# Reshaping a nanobody against a Fido domain-containing protein

The surface covered by the nanobody was a largely helical face of a Fido domain-containing protein from Bacteria candidate phyla. It mixed aromatic side chains with polar and acidic ones, and took in a loop and a short stretch of strand.

Target sequence: MQFITVDEVKRVAFVLAQKQLVGDEPIPSFESRYAGKLENCLAQSAVTYAKRSLYPTLIDKASIIFYLMIKNHPFLNGNKRIAVTSLMLLMYKNNHWLKVDPRNFYEFAVWIASSPAKLQKEVVEAIKSFIKIHLIKRT

Starting nanobody sequence: DVQLQASGGGSVQAGGSLRLSCVASQNLEDFLMLGWYRQVPGSQRERVALIPSSVGLAAGSVEGRFTISRDNAKNSIYLQMNNLKPEDSAVYYCRASSRDDYWGQGTQVTVSS

Predicted structure:
């Protein structure tokens, strides 16, 4: 299983998110982000308890990263867009892709952003379902 | 192909209630963007409520008045609309989306003052 790094987010996912133009505010430079927040979002997918991973599968890891990047706001702006491109990159690195209309994907990210923090478990389950529905293997 | 049948619209006085229903031709678990939208002529379609899994969230404009729910055994989603206001008058569309996007035919809701 391949993980996604801060450098890969910077070089690939962030750059792709900046190129999205429709209706959204510009994304400030990568260096303007809140220090440490992106690193913490990515690190949560590797958390263990009693020698067991809390997020054992690719889908589990992807779901919590996606949730945290939207909710914890590691960037000044564009967190939903960067979360979307980061999820796509994580799937790509693991020989998968998400076949989904980009507008529907972004609308789902908006729904996540609007969710109460107390519903994290339920929203993460919705993200797992989203990934399962749209997941394909790359050829 | 997925078929969505919306029903339950009608005319009601302000302060009243309506319950919209949408029946899908296949299992609801196959969809993510499962919910209700509305449109007033001359305006863009507006999200009302989504229930992509076990959690339904209504849009802020109707929060506290509208509740979305689902019954997987009946392949149905519902929108309970309480304390209706004239500005809630619109055509209400159910939506089911996965890789493809499906819309119901719409049901008219008219709220008179």
């Amino acid at each position: 299983m391949q993980f996604i790094t801060v450098d890969e987010v910077k070089r690939v996912a962030f750059v792709l998110a900046q190129k999205q133009l429709v209706g959204d505010e510009p994304i400030p430079s990568f260096e303007s982000r809140y220090a440490g927040k992106l690193e913490n979002c990515l690190a949560q997918s590797a958390v263990t308890y009693a020698k067991r991973s809390l997020y054992p599968t690719l889908i589990d890891k992807a779901s919590i990263i996606f949730y945290l990047m939207i909710k914890n706001h590691p960037f000044l702006n564009g967190n939903k867009r960067i979360a979307v491109t980061s999820l796509m990159l994580l799937m790509y690195k693991n020989n998968h892709w998400l076949k989904v209309d980009p507008r529907n994907f972004y609308e789902f990210a908006v729904w996540i952003a609007s969710s109460p923090a107390k519903l994290q478990k339920e929203v993460v389950e919705a993200i797992k379902s989203f990934i399962k529905i749209h997941l394909i293997k790359r050829t | 192909d997925v078929q969505l049948q919306a029903s339950g619209g009608g005319s009601v006085q302000a302060g009243g209630s309506l319950r919209l229903s949408c029946v899908a031709s296949q299992n609801l678990e196959d969809f993510l963007m499962l919910g209700w939208y509305r449109q007033v002529p001359g305006s863009q379609r507006e999200r009302v409520a989504l229930i992509p899994s076990s959690v339904g969230l209504a849009a802020g404009s109707v929060e506290g008045r509208f509740t979305i729910s689902r019954d997987n055994a009946k392949n149905s989603i519902y929108l309970q609309m309480n304390n209706l206001k004239p500005e809630d008058s619109a055509v209400y569309y159910c939506r089911a989306s996965s890789r493809d996007d499906y819309w119901g035919q719409g049901t008219q809701v008219t709220v008179s003052s």

All structures and binding outcomes here were predicted by computation, and none came from an assay. Numbering runs sequentially along each chain, without an antibody numbering scheme.

At the start, the binder's CDR1 lay against target E107, F108 and F130. CDR2 covered target W111, S115, E122 and A126, while CDR3 made polar contacts with target N104, E107, H134 and L135. Binder Y37, in the framework, also hydrogen-bonded to E107. Each candidate was built from and compared with the best design so far, called the reference. All changes were to the binder.

## Candidate 1: L to N at position 57, R to S at position 95

The candidate ranked far worse and could not be placed reliably on the target. In the reference, L57 in CDR2 had rested on target W111 and S115, and R95 in CDR3 had hydrogen-bonded to target N104 and formed a salt bridge with E107. Asparagine offers less nonpolar surface, and serine is short and uncharged, so either change could have been responsible.

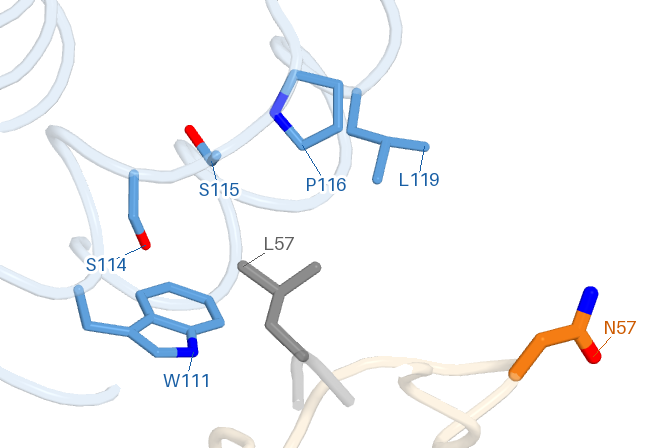
L to N at position 57, overlaid on the reference pose near target W111 and S115, with the old side chain gray, the new one orange and target residues blue. Each close-up shows one of several predicted models, with close polar atoms joined by dashes; the text follows the consensus of the predictions, so the two can differ.

## Candidate 2: D to R at position 30, V to I at position 55

Predicted affinity was essentially unchanged, and the reference stayed. Position 30 in CDR1 only grazed target I133 with either charge. In CDR2, V55 had contacted target W111 and E122, whereas I55 contacted L119 and E122, apparently trading one hydrophobic partner for another.

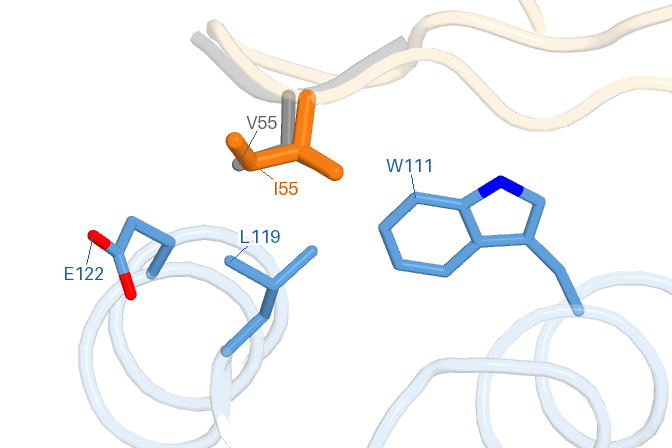
V to I at position 55, with target W111, L119 and E122.

## Candidate 3: D to I at position 30, M to L at position 33

This pair was superior by the score and became the reference. I30 remained at the fringe of target I133. In CDR1, L33 kept the methionine's contacts with target E107 and F108 and also reached N104. A branched, less flexible side chain may have filled that site better, although the leucine was not tested separately.

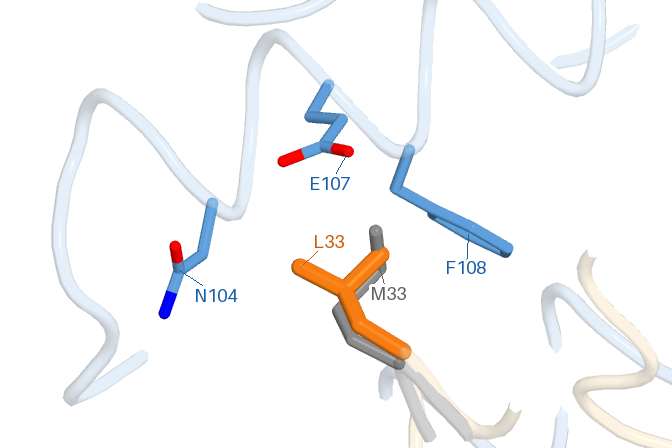
M to L at position 33, with target N104, E107 and F108.

## Candidate 4: F to G at position 31, S to L at position 53

These changes were predicted to impair binding and were dropped. Position 31 in CDR1 only brushed target I133, before and after. In CDR2, L53 added target E125 to the serine's contact with A126. A nonpolar group beside that acid may have been unfavorable, or glycine may have loosened CDR1.

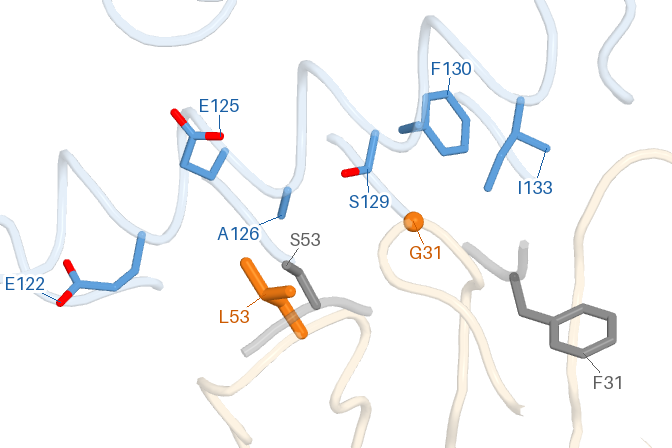
F to G at position 31 and S to L at position 53, with target E125, A126 and I133.

## Candidate 5: S to A at position 97, S to G at position 98

Predicted affinity increased, and both CDR3 changes were carried forward. S97 had hydrogen-bonded to target N104, and the backbone of S98 to target H134. Their replacements made only slight contact with those residues. The contacts did not explain the gain, though smaller residues might have let the loop settle more easily.

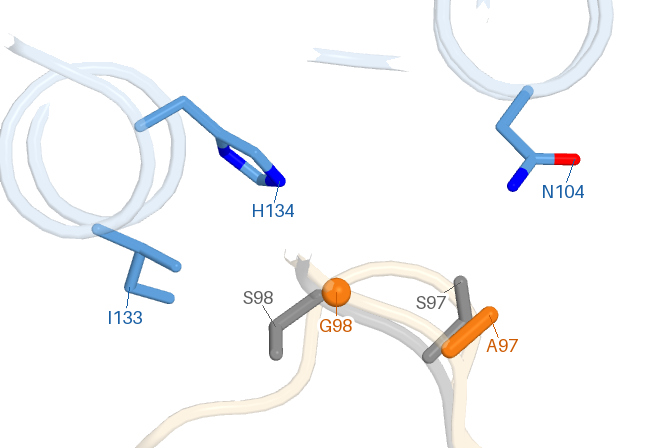
S to A at position 97 and S to G at position 98, with target N104, I133 and H134.

## Candidate 6: L to I at position 50, S to Y at position 53

The candidate was inferior by the score and was set aside. I50 in CDR2 still lay against target W111 but lacked the backbone hydrogen bond that L50 made to it in the reference. Y53 spread beyond target A126 onto S129, F130 and I133. Meanwhile, binder L32 lost contact with target H134, and binder R99 lost its hydrogen bond to the L135 backbone. The large ring may have gained its contacts by displacing neighboring loops.

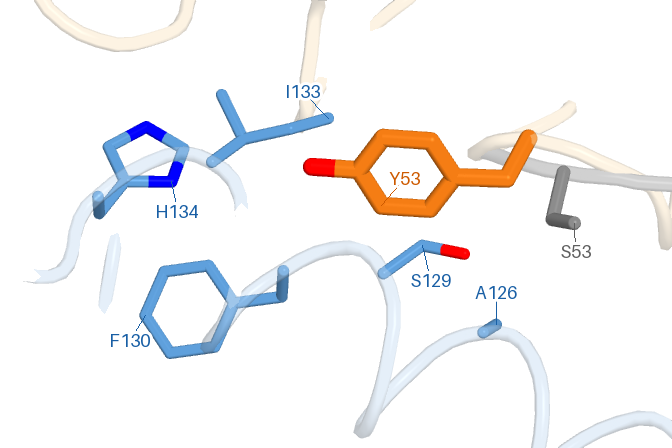
S to Y at position 53, with target A126, S129, F130 and I133.

## Candidate 7: L to E at position 33, S to A at position 53

Predicted affinity decreased sharply, and no dependable binding pose emerged. L33 had nestled against target N104, E107 and F108, and S53 against A126. A glutamate between an acid and an aromatic ring seemed a likelier cause than the loss of a serine hydroxyl, but the two were not separated. Neither was kept.

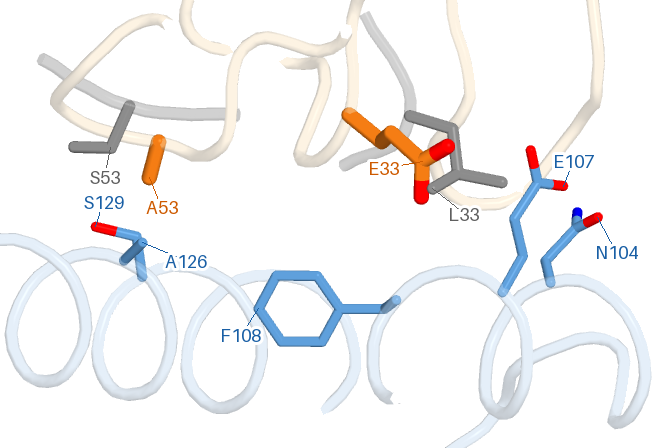
L to E at position 33 and S to A at position 53, overlaid on the reference pose near target E107, F108 and A126.

## Candidate 8: P to F at position 52, S to V at position 53

This CDR2 pair ranked far worse, with the binder's placement left uncertain, and was discarded. P52 had fitted against target F108 and W111, and S53 against A126. Proline offers aromatic rings a compact nonpolar surface while restraining its own loop. Phenylalanine, with a branched valine next door, may have crowded the site or altered the loop.

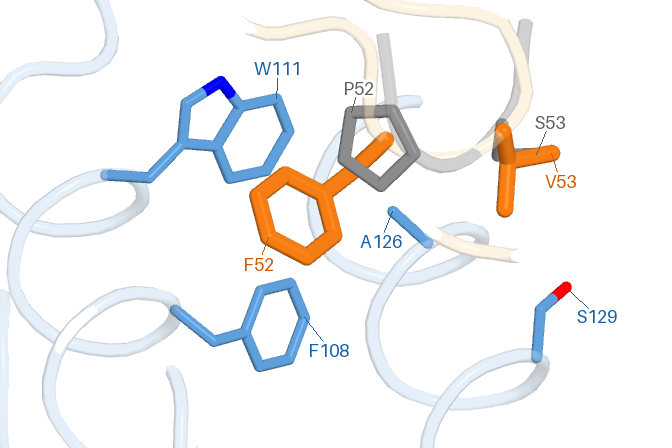
P to F at position 52 and S to V at position 53, with target F108, W111 and A126.

## Candidate 9: L to S at position 32

This single CDR1 change was predicted to improve binding and entered the reference. L32 had pressed against target F108, F130 and H134. S32 gave up F108, kept F130 and formed a hydrogen bond to H134. The gain belonged to this change, plausibly because a polar bond to the histidine outweighed the lost packing.

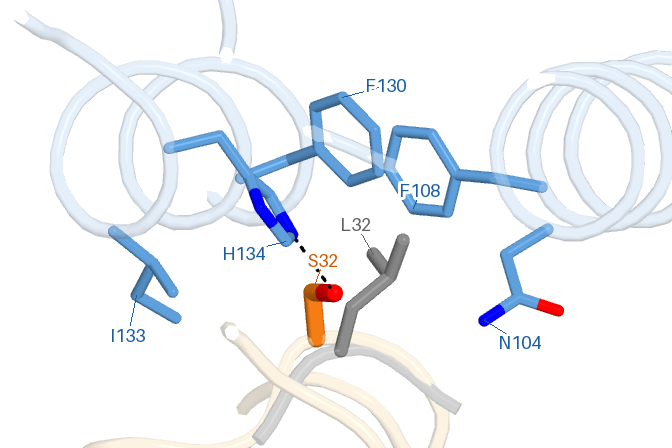
L to S at position 32, with target F108, F130 and H134.

## Candidate 10: V to T at position 55, R to P at position 95

The candidate was far inferior by the score and was not retained. T55 replaced the valine's packing on target W111 and E122 with a hydrogen bond to E122. P95 had no stable target contact, forfeiting the arginine's bonds to N104 and E107. Binder R47 paired with E107 instead, while binder S53 left target A126 and binder R99 lost its bond to L135. The interface appeared to have shifted, and the substitute salt bridge did not rescue it.

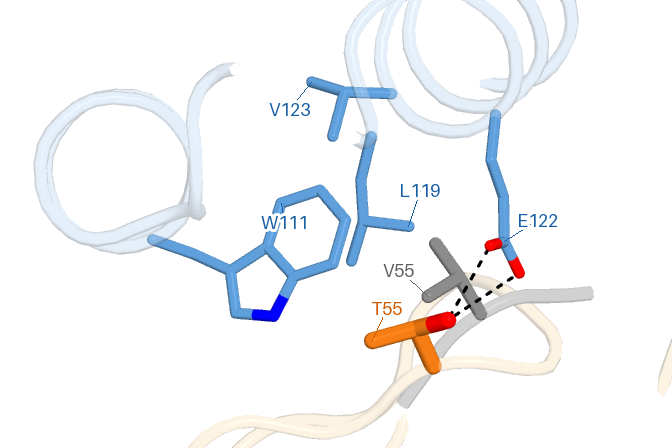
V to T at position 55, with target W111 and E122.

## Candidate 11: R to L at position 95, G to Y at position 98

Predicted affinity decreased, so the reference stood. L95 found no lasting partner in place of target N104 and E107, and Y98 only skimmed target V100, I133 and H134. Binder R47 again formed a salt bridge with E107, but binder L33 and Y37 stopped packing against it. This suggested that R95 helped organize the contacts around that acid.

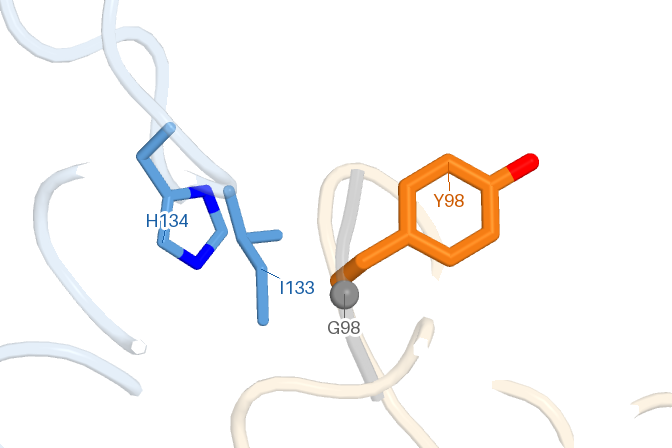
G to Y at position 98, with target I133 and H134.

## Candidate 12: F to Y at position 31, S to I at position 32

The pair ranked about level with the reference and was not adopted. Y31 stayed marginal to target I133. I32 gave up the hydrogen bond to target H134 but lay against F108, S129, F130 and I133. The backbone of binder G98 bonded to H134 instead, and binder L57 reached target P116. Broader packing and the replacement bond may have offset the loss of serine.

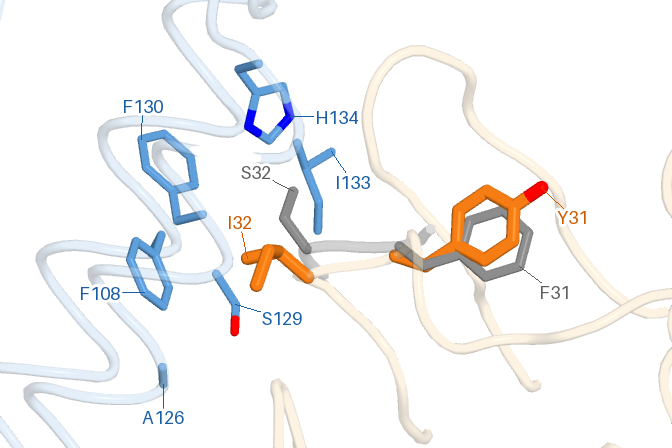
F to Y at position 31 and S to I at position 32, with target F108, F130, I133 and H134.

## Candidate 13: E to R at position 29

Reversing this CDR1 charge left predicted affinity about the same, and E29 was retained. Both side chains had only glancing contact with target I133, so the charge probably had no close partner to act on.

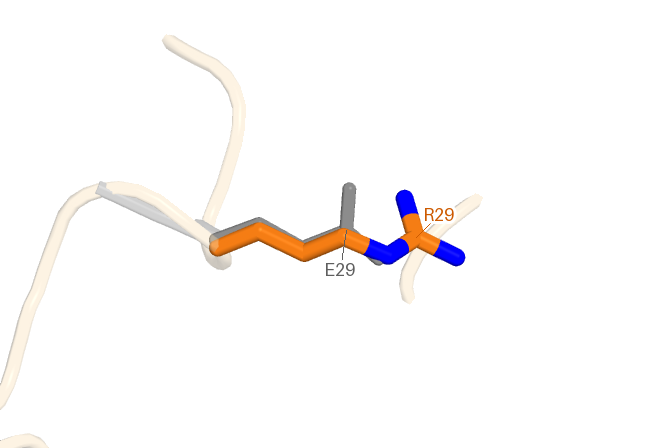
E to R at position 29, with no target residue near enough to be drawn.

## Candidate 14: I to G at position 30

The candidate was comparable by the score, and I30 stayed. Isoleucine and glycine alike sat at the edge of target I133. The side chain's dispensability pointed to L33 as the likelier source of the gain in candidate 3.

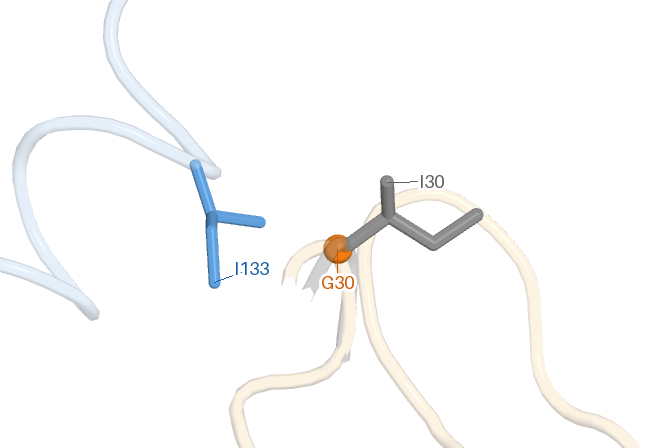
I to G at position 30, with target I133.

## Candidate 15: V to L at position 55, L to M at position 57

These CDR2 changes were predicted to impair binding severely and were rejected. L55 kept target W111 but lost E122, and M57 moved from W111 and S115 to L119. Binder L50 also came off W111, and binder L33 and Y37 lost their packing on target E107, which gained a salt bridge to binder R47. Both replacements were hydrophobic, so shape probably mattered as well as chemistry around the tryptophan.

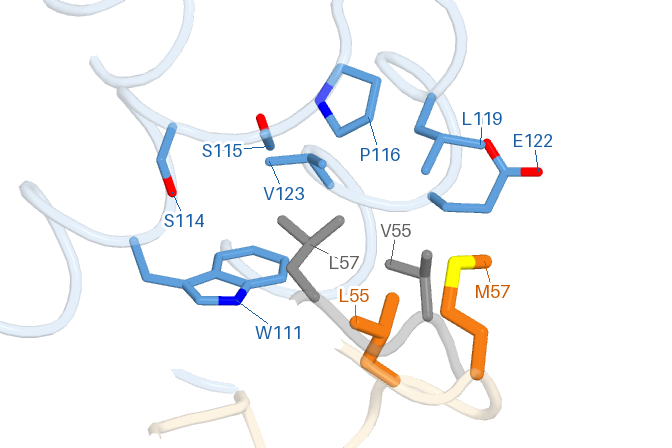
V to L at position 55 and L to M at position 57, with target W111, S115, L119 and E122.

## Candidate 16: S to N at position 53, R to L at position 99

Predicted affinity hardly moved, and the reference was kept. N53 preserved the contact with target A126. In CDR3, binder R99 had hydrogen-bonded to the backbone of target I133 and L135, whereas binder L99 leaned on target K99. Those bonds therefore seemed replaceable, at least in this pairing.

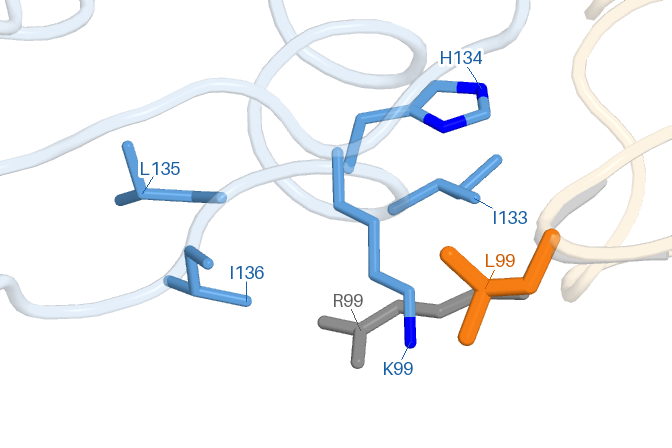
R to L at position 99, with target K99, I133 and L135.

## Candidate 17: L to S at position 33, R to Y at position 95

The candidate ranked far worse, yielded no trustworthy pose and was dropped. L33 had covered target N104, E107 and F108, and R95 had bonded to N104 and E107. Removing nonpolar bulk and positive charge together probably left this patch without suitable partners.

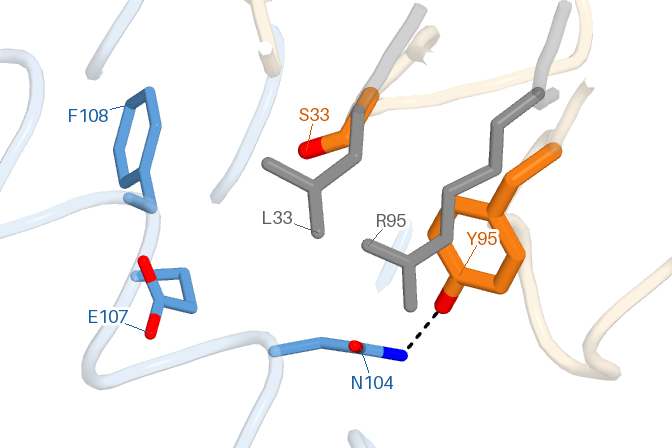
L to S at position 33 and R to Y at position 95, with target N104, E107 and F108.

## The resulting design

Candidate 9 was the best overall, ranking far better than the start with a confidently predicted interface. It carried D to I at position 30, L to S at position 32, M to L at position 33, S to A at position 97 and S to G at position 98.

Final nanobody sequence: DVQLQASGGGSVQAGGSLRLSCVASQNLEIFSLLGWYRQVPGSQRERVALIPSSVGLAAGSVEGRFTISRDNAKNSIYLQMNNLKPEDSAVYYCRAAGRDDYWGQGTQVTVSS

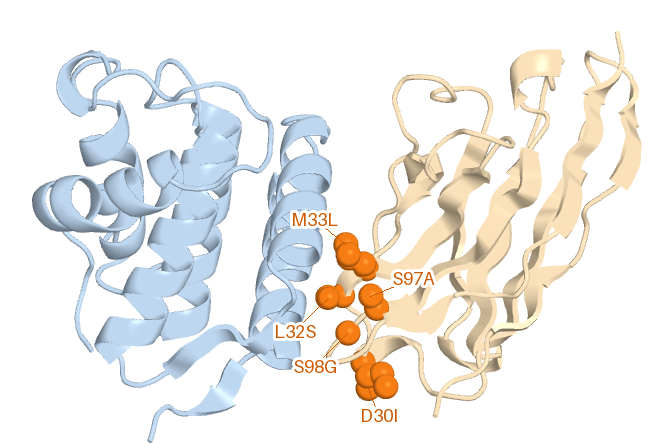
The final complex, with the target pale blue, the binder pale orange and side chains that differ from the start as orange spheres.

## What the target wanted from a binder

Around target N104, E107 and F108, the predictions favored a long, positive arginine at binder position 95 and a nonpolar leucine at 33, with Y37 also bonding to the acid. Every candidate lacking R95 ranked worse, as did those with a polar or acidic residue at 33, though each carried a second change.

Over target W111, they favored the close nonpolar fit of binder L50, P52, V55 and L57, with isoleucine tolerated at 55. Beside target A126, modest polar residues at binder position 53, serine or asparagine, fared best. Near target F130 and H134, serine at binder position 32 beat leucine, and isoleucine matched it when paired with Y31. Small residues at 97 and 98 were favored as a pair, while positions 29, 30 and 99 appeared permissive.

The predictions argued against removing the charge at 95, putting an acid next to target E107, adding bulk at 52 or 53, and loosening the packing on W111. Extra contacts alone did not make a design rank better.